# A minibinder against a Hymenobacter DUF2867 protein

The target was a DUF2867 domain-containing protein from Hymenobacter, possibly a single domain of it.

Target: MTTSAIHTTSLIRQALPQVDFLDAYCLDLPPGSQLTASEAAQACLQQAPAWVLWLMRLRNALVKKLSLATTLPPGMQLLHRPLEPGDFVGPFRTFAASPTEVLLGLNDRHLDFRVSVLVAQEPDATRVFMSTAVQYHNLAGRLYFAVVRPFHAAVVPAMLRAGRARLLGRVL

Starting design: MTRAERRARVLERAEELMRELYGDDAPGRWEITFDEDLIVLRARGDDISHLIPFDDGDDDPDARAEEIVEVVEVYRRVYQ

Predicted structure:
């Protein structure tokens, strides 16, 4: 099955009524790696690097009269069970969960954000897809994401590398 | 422009920009392939790919090449 065919089946495709930004990253793990989407999401997203947290603070400084729904838990707890809707992973709330895919995100008045973590077992690799979709609701949301976008391109691979280290280190 | 011509233009322009910005050996450090509606971009030897949507009918190949180079720039600054 091709990378495009796997990504096309992702929950990210229908996660928002309108998608203003969409991208994805794929991490290859050794074939037959045993993991669930809940484990992959927590390995990659639970412990955001400090510069990601700094980025979130910068966002607040730039749009301080704009109310974004604040997710209170900064994602410092690991859940030792499969994720369920309502659980938090890092700053994100779980919207849907299955053994192969977890959809997370936030909603607020300026933009809606979704991230999907999908685990696909292929003969040549176990693949972890991290896909991101954003819907803007107004100019403030658009400007916020314009500032965030270059950091997003740095952050997602960093989170996948951190997750890889955790997942492979726990396996051996 | 045909599908094949659009894909070739993305590659040609991305490699041209990479040589211009980072030197003649820079394009060889990256794999750029096409999978249906995706550009698949990976640094050689890495296990992480960046997936960039590419609609062969409507997308500007030069804009996609610039997006590829943007990803390369971030990788160079953060991960090299």
């Amino acid at each position: 099955m091709t990378t495009s065919a796997i990504h096309t089946t992702s929950l990210i495709r229908q996660a928002l009524p309108q998608v203003d930004f969409l991208d994805a990253y794929c991490l290859d793990l050794p074939p037959g790696s045993q993991l669930t989407a809940s484990e992959a999401a927590q390995a990659c997203l639970q412990q955001a690097p400090a510069w990601v947290l700094w980025l979130m603070r910068l966002r607040n400084a730039l749009v301080k009269k704009l109310s974004l729904a604040t997710t209170l838990p900064p994602g410092m707890q690991l859940l030792h069970r499969p994720l369920e809707p309502g659980d938090f992973v890092g700053p994100f709330r779980t919207f849907a969960a299955s053994p192969t895919e977890v959809l997370l995100g936030l909603n607020d008045r300026h933009l809606d954000f979704r991230v999907s973590v999908l685990v696909a077992q292929e003969p040549d690799a176990t693949r972890v897809f991290m896909s991101t979709a954003v819907q803007y609701h107004n100019l403030a949301g658009r400007l916020y994401f314009a500032v965030v976008r270059p950091f997003h391109a740095a952050v997602v691979p960093a989170m996948l590398r951190a997750g890889r280290a955790r997942l492979l280190g726990r396996v051996l | 422009m045909t599908r094949a011509e659009r894909r070739a233009r993305v590659l040609e322009r991305a490699e041209e920009l990479m040589r211009e910005l980072y030197g003649d050996d820079a394009p060889g450090r990256w794999e750029i392939t096409f999978d249906e509606d995706l550009i698949v971009l990976r640094a050689r030897g890495d296990d992480i790919s960046h997936l960039i949507p590419f609609d062969d009918g409507d997308d500007d190949p030069d804009a996609r090449a610039e997006e590829i180079v943007e990803v390369v720039e971030v990788y160079r600054r953060v991960y090299q």

All structures and binding effects here were predictions, not measurements, and may be mistaken.

The 80-residue binder laid its third strand alongside a target strand, with D47, S49 and L51 making backbone hydrogen bonds to the target's D28, C26 and A24. Its third helix rested against the target helix bearing A153, A154 and P157, while residues 35 to 38 met the target's N-terminus. Salt bridges joined binder R42, D46, D47 and E67 to target D28, R161, R164 and R149, respectively.

Each trial mutated the best binder so far, called the template, and was compared with it.

## Trial 1: D to N at position 35, L to E at 38, I to L at 48, P to S at 53

These mutations were predicted to diminish binding. Binder N35 lost the aspartate's hydrogen bonds to the backbone of target T3 and S4, and E38 traded contact with both for a hydrogen bond to S4. In the third strand, L48 kept the isoleucine's contacts and added target P157, while S53 lost a faint touch on L22. A looser hold on the N-terminus was a plausible cause.

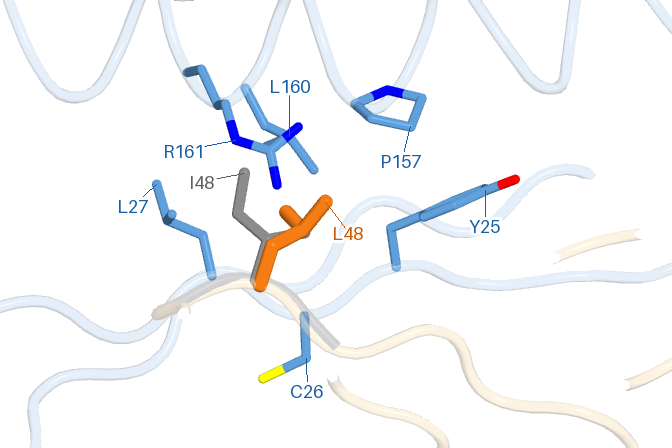
I to L at position 48 near target L27, P157, L160 and R161, with the old side chain gray, the new one orange and target residues blue. Here and below, any dashes link polar atoms that lie close in one sampled model; the discussion ignores those that don't recur across predictions.

## Trial 2: I to L at position 48, H to F at 50, L to Y at 51, E to Q at 67

Predicted binding was far weaker, and the binder could not be placed reliably. Phenylalanine could not reproduce binder H50's hydrogen bond to target Y25, and glutamine lacked the charge E67 had offered R149. Both hydrophobic anchors of the pairing strand, 48 and 51, also changed, so no single cause could be assigned.

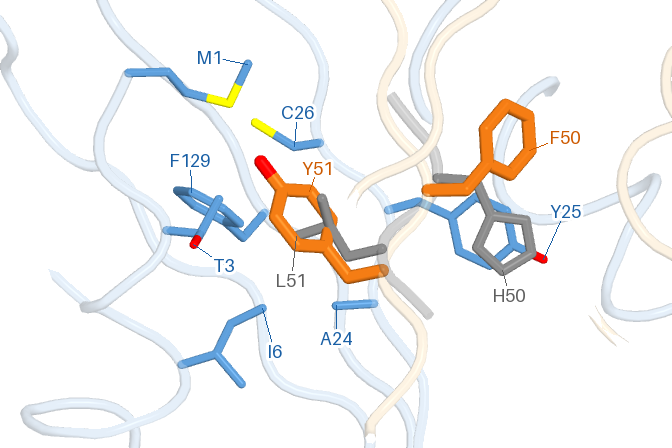
L to Y at position 51 and H to F at 50, with target A24, Y25, C26 and F129.

## Trial 3: L to V at position 38, Y to L at 79

This pair scored about level with the template, which was retained. In the second strand, the shorter V38 only grazed target T3 and H7. Near the binder's C-terminus, L79 still touched target P157 but lost the tyrosine's hydrogen bonds to the backbone of A154 and A158, suggesting that those bonds were dispensable.

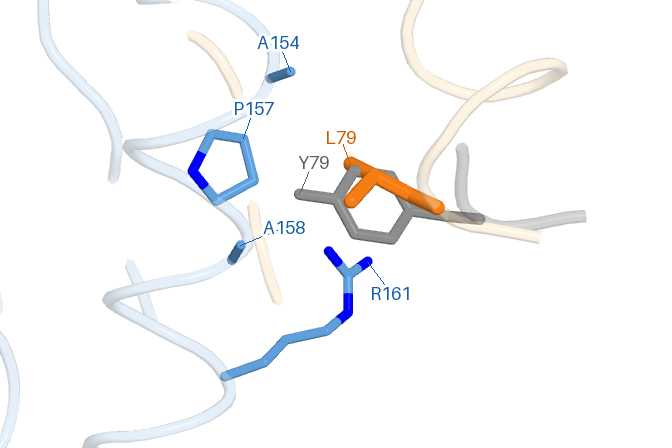
Y to L at position 79, with target A154, P157, A158 and R161.

## Trial 4: L to E at position 51, D to A at 58, V to I at 74, Y to R at 79

The variant was inferior by the score. Binder E51 kept the strand pairing and hydrogen-bonded to target H7, but lost T3 and C26 and brought a carboxylate to a largely nonpolar patch. R79 put a positive charge near target R161. Either could have been costly. Binder I74 shifted contact from target A154 to P150, and loop position 58 stayed off the interface.

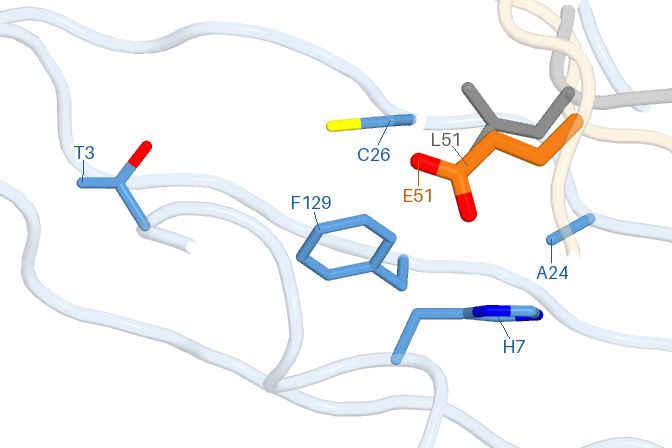
L to E at position 51, with target T3, H7, A24, C26 and F129.

## Trial 5: I to Y at position 48, H to V at 50

Together these were predicted to diminish binding sharply, and no dependable complex emerged. Binder I48 had nestled among target L27, L160 and R161, where tyrosine may have been too bulky. Valine at 50 could not hydrogen-bond to target Y25, a loss shared with trial 2.

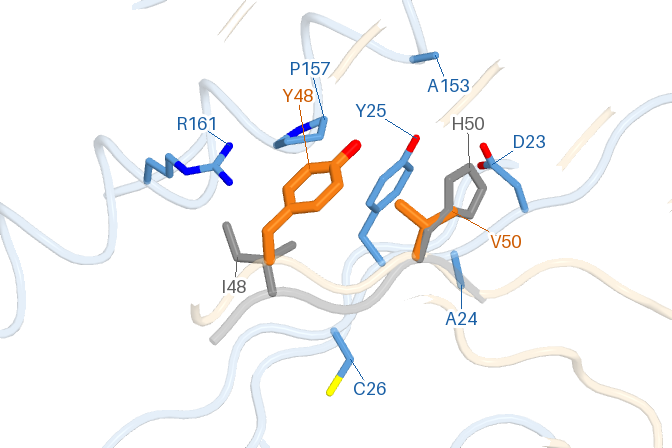
I to Y at position 48 and H to V at 50, laid onto the earlier design's pose near target Y25, C26, P157 and R161.

## Trial 6: A to E at position 26, V to I at 74, V to A at 78, Y to H at 79

Predicted binding was essentially unchanged, and the template stayed. Binder E26, in the second helix, made no lasting target contact. I74 covered target A153 and A154 as valine had, while A78 lost A154 and H79 merely brushed R161. The end of the third helix again seemed tolerant.

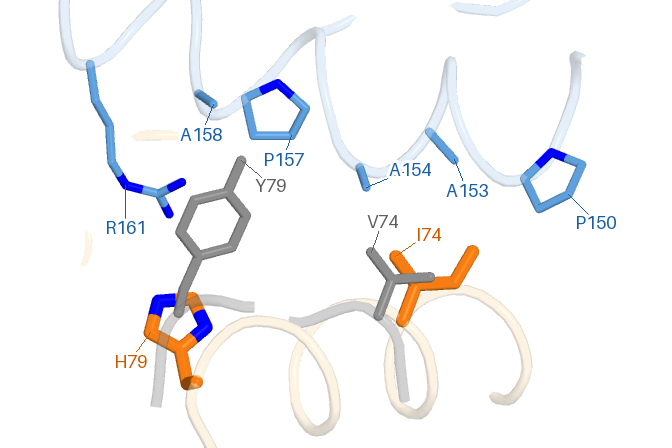
V to I at position 74 and Y to H at 79, with target A153, A154, P157 and R161.

## Trial 7: D to Y at position 46, D to V at 47, L to Y at 51, Y to D at 79

This design was far inferior by the score, and its position on the target was uncertain. Replacing both loop aspartates removed the partners of target R161 and R164, a plausible cost. That could not be separated from the effects of a larger side chain at binder position 51 or a new charge at 79.

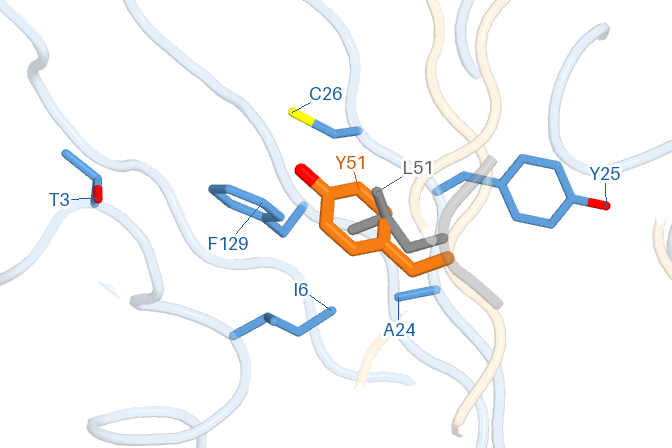
L to Y at position 51, with target T3, I6, A24, C26 and F129.

## Trial 8: L to F at position 38, L to Y at 51

The two mutations were predicted to boost binding, and the variant became the template. Binder F38 lay against target I6 and H7, whereas leucine had met T3 and S4. Y51 preserved the leucine's contacts with target T3, A24, C26 and F129, and binder H50 gained a hydrogen bond to D23. The rings probably covered this surface more fully, though neither was tested alone. Tyrosine at 51 was evidently acceptable, which pointed to its companion mutations in trials 2 and 7.

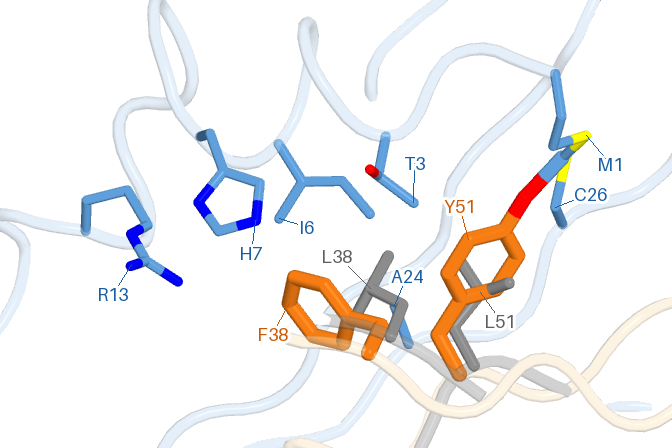
L to Y at position 51 and L to F at 38, with target T3, I6, H7, A24 and C26.

## Trial 9: Y to V at position 51, P to V at 53

Predicted binding was weaker. Binder V51 remained paired with target A24 but no longer reached T3, C26 or F129, while V53 touched L22 as proline did in the template. Valine suits a strand, but at 51 it was probably too short to cover the patch.

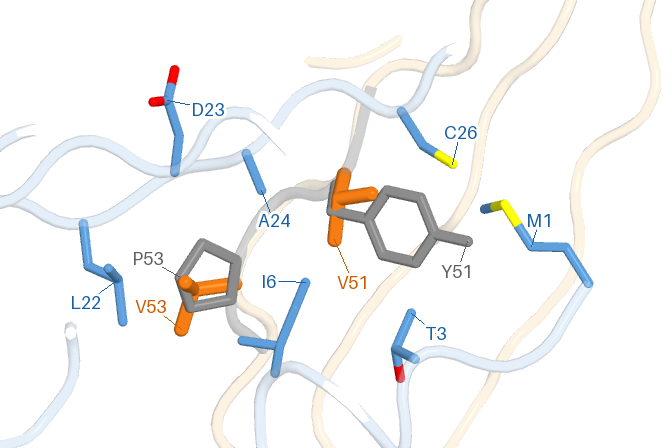
Y to V at position 51 and P to V at 53, with target T3, L22, A24 and C26.

## Trial 10: L to I at position 11, P to A at 53, V to I at 74, Y to N at 79

The variant was superior by the score and became the template, carrying all four mutations forward. Binder I74 added target P150 to A153 and A154, and A53 kept L22. Neither I11, in the first helix, nor N79 made lasting target contact. Broader hydrophobic coverage at 74 may have helped, but isoleucine had appeared before without a gain, and the contacts did not fully explain the result.

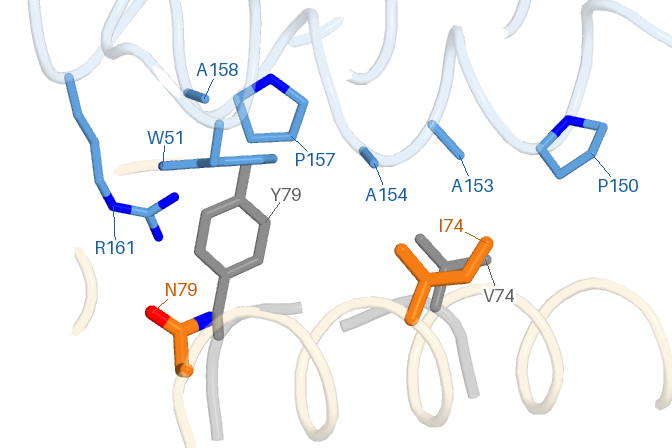
V to I at position 74 and Y to N at 79, with target P150, A153, A154 and R161.

## Trial 11: D to E at position 35, D to N at 46, D to N at 47, Y to F at 75

This set was predicted to diminish binding. The binder's neutral asparagines lost the salt bridges to target R161 and R164, although N47 kept its backbone bond to D28. Positions 35 and 75 had only marginal contacts to lose, so neutralizing the loop was the likelier cause.

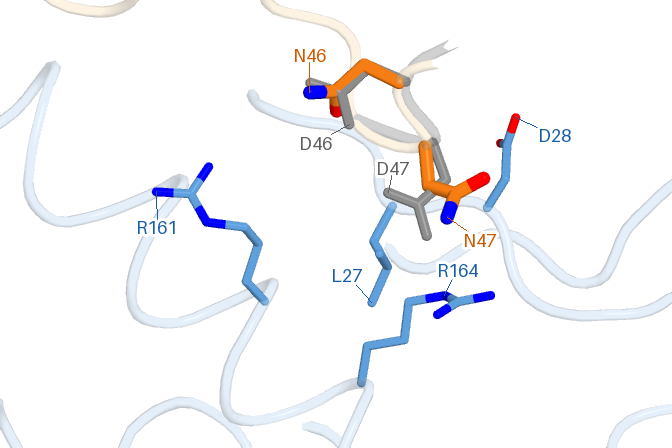
D to N at positions 46 and 47, with target L27, D28, R161 and R164.

## Trial 12: D to Y at position 47, Y to M at 75

The pair was inferior by the score. Binder Y47 leaned on target L27 and R164 and stayed paired with D28, but could form no salt bridge. M75 lost a slight contact with R161. Binder I48 and A53 also lost target L27 and L22, suggesting that the strand sat less snugly.

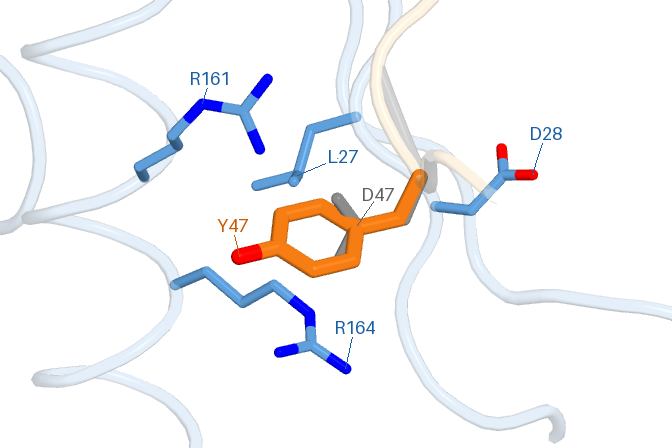
D to Y at position 47, with target L27, D28, R161 and R164.

## Trial 13: D to N at position 47, I to V at 74

Predicted binding was about the same, so the template was kept. Binder N47 again gave up the salt bridge to target R164 while keeping the backbone bond, and V74 touched the same residues as isoleucine. That salt bridge thus seemed expendable, shifting suspicion toward the loss of D46 in trial 11 and added bulk in trial 12.

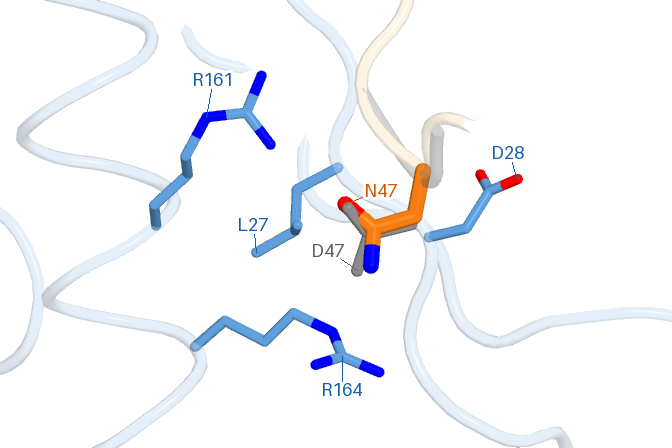
D to N at position 47, with target L27, D28, R161 and R164.

## Trial 14: F to R at position 38, E to M at 67

These mutations were predicted to diminish binding greatly. In this template, binder F38 lay among target I6, H7, R13 and L22. Arginine left that site for S4 and A5, perhaps repelled by R13, and binder D37 lost its salt bridge to R13. In the third helix, M67 could not replace the salt bridge to target R149, so both changes may have contributed.

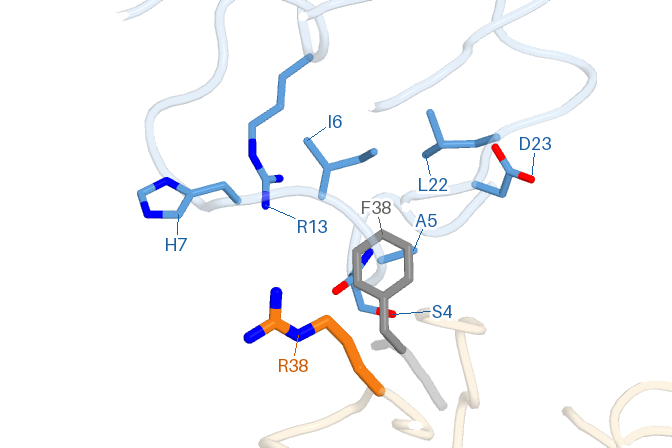
F to R at position 38, with target I6, H7, R13 and L22.

## Trial 15: D to N at position 37, F to L at 38

Predicted binding was much weaker. Binder N37 lost the aspartate's hydrogen bond to target H7 and its salt bridge to R13. L38 touched only T3, vacating the phenylalanine's site, and binder H50 lost its hydrogen bonds to target D23 and Y25. The acid and the ring appeared to secure this region together, though their shares were unresolved.

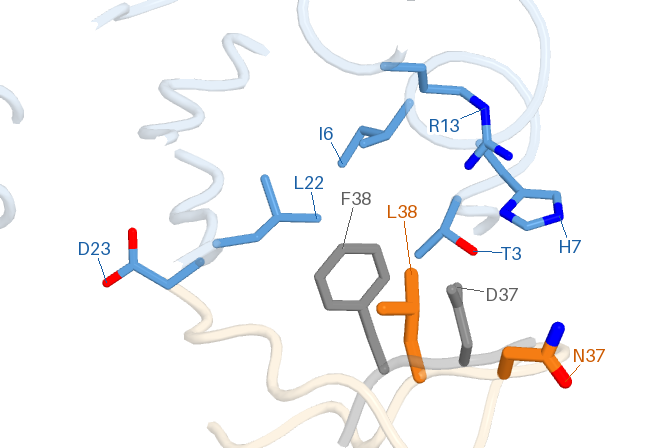
F to L at position 38 and D to N at 37, with target T3, I6, H7, R13 and L22.

## What the target wants from a binder

The best design came from trial 10 and carried I11, F38, Y51, A53, I74 and N79. It was far superior to the start by the score, and its interface was confidently modelled.

Final design: MTRAERRARVIERAEELMRELYGDDAPGRWEITFDEDFIVLRARGDDISHYIAFDDGDDDPDARAEEIVEVVEIYRRVNQ

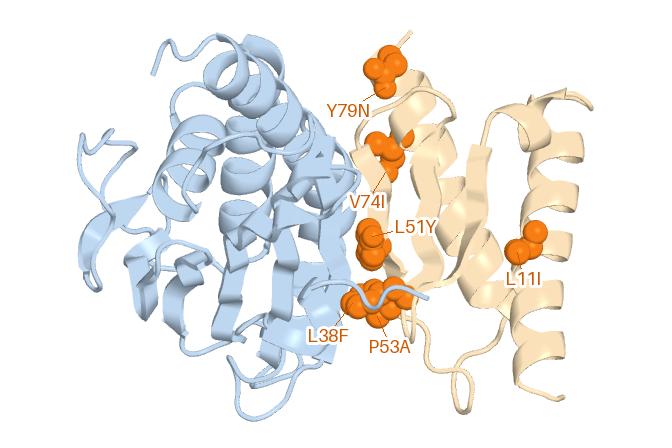
The final complex, with the target pale blue, the binder pale orange and side chains that differ from the start as orange spheres.

The predictions favored a binder strand paired with target A24 to D28. Along it, they favored an aliphatic residue at 48 against target L27 and L160, histidine at 50 for D23 and Y25, and a large ring at 51 over C26 and F129. Beside the strand, they favored phenylalanine at 38 against target I6, H7 and L22, and isoleucine or valine at 74 against P150 to A154. Acids at binder positions 37, 46 and 67 complemented target R13, R161 and R149. Position 47 accepted asparagine, and 78 and 79 were forgiving.

The changes to avoid, all inferred from combined mutations, were charged residues at 38 or 51, a short side chain at 51, bulky rings at 47 or 48, nonpolar replacements at 50, arginine at 79, and loss of the acids at 37, 46 or 67.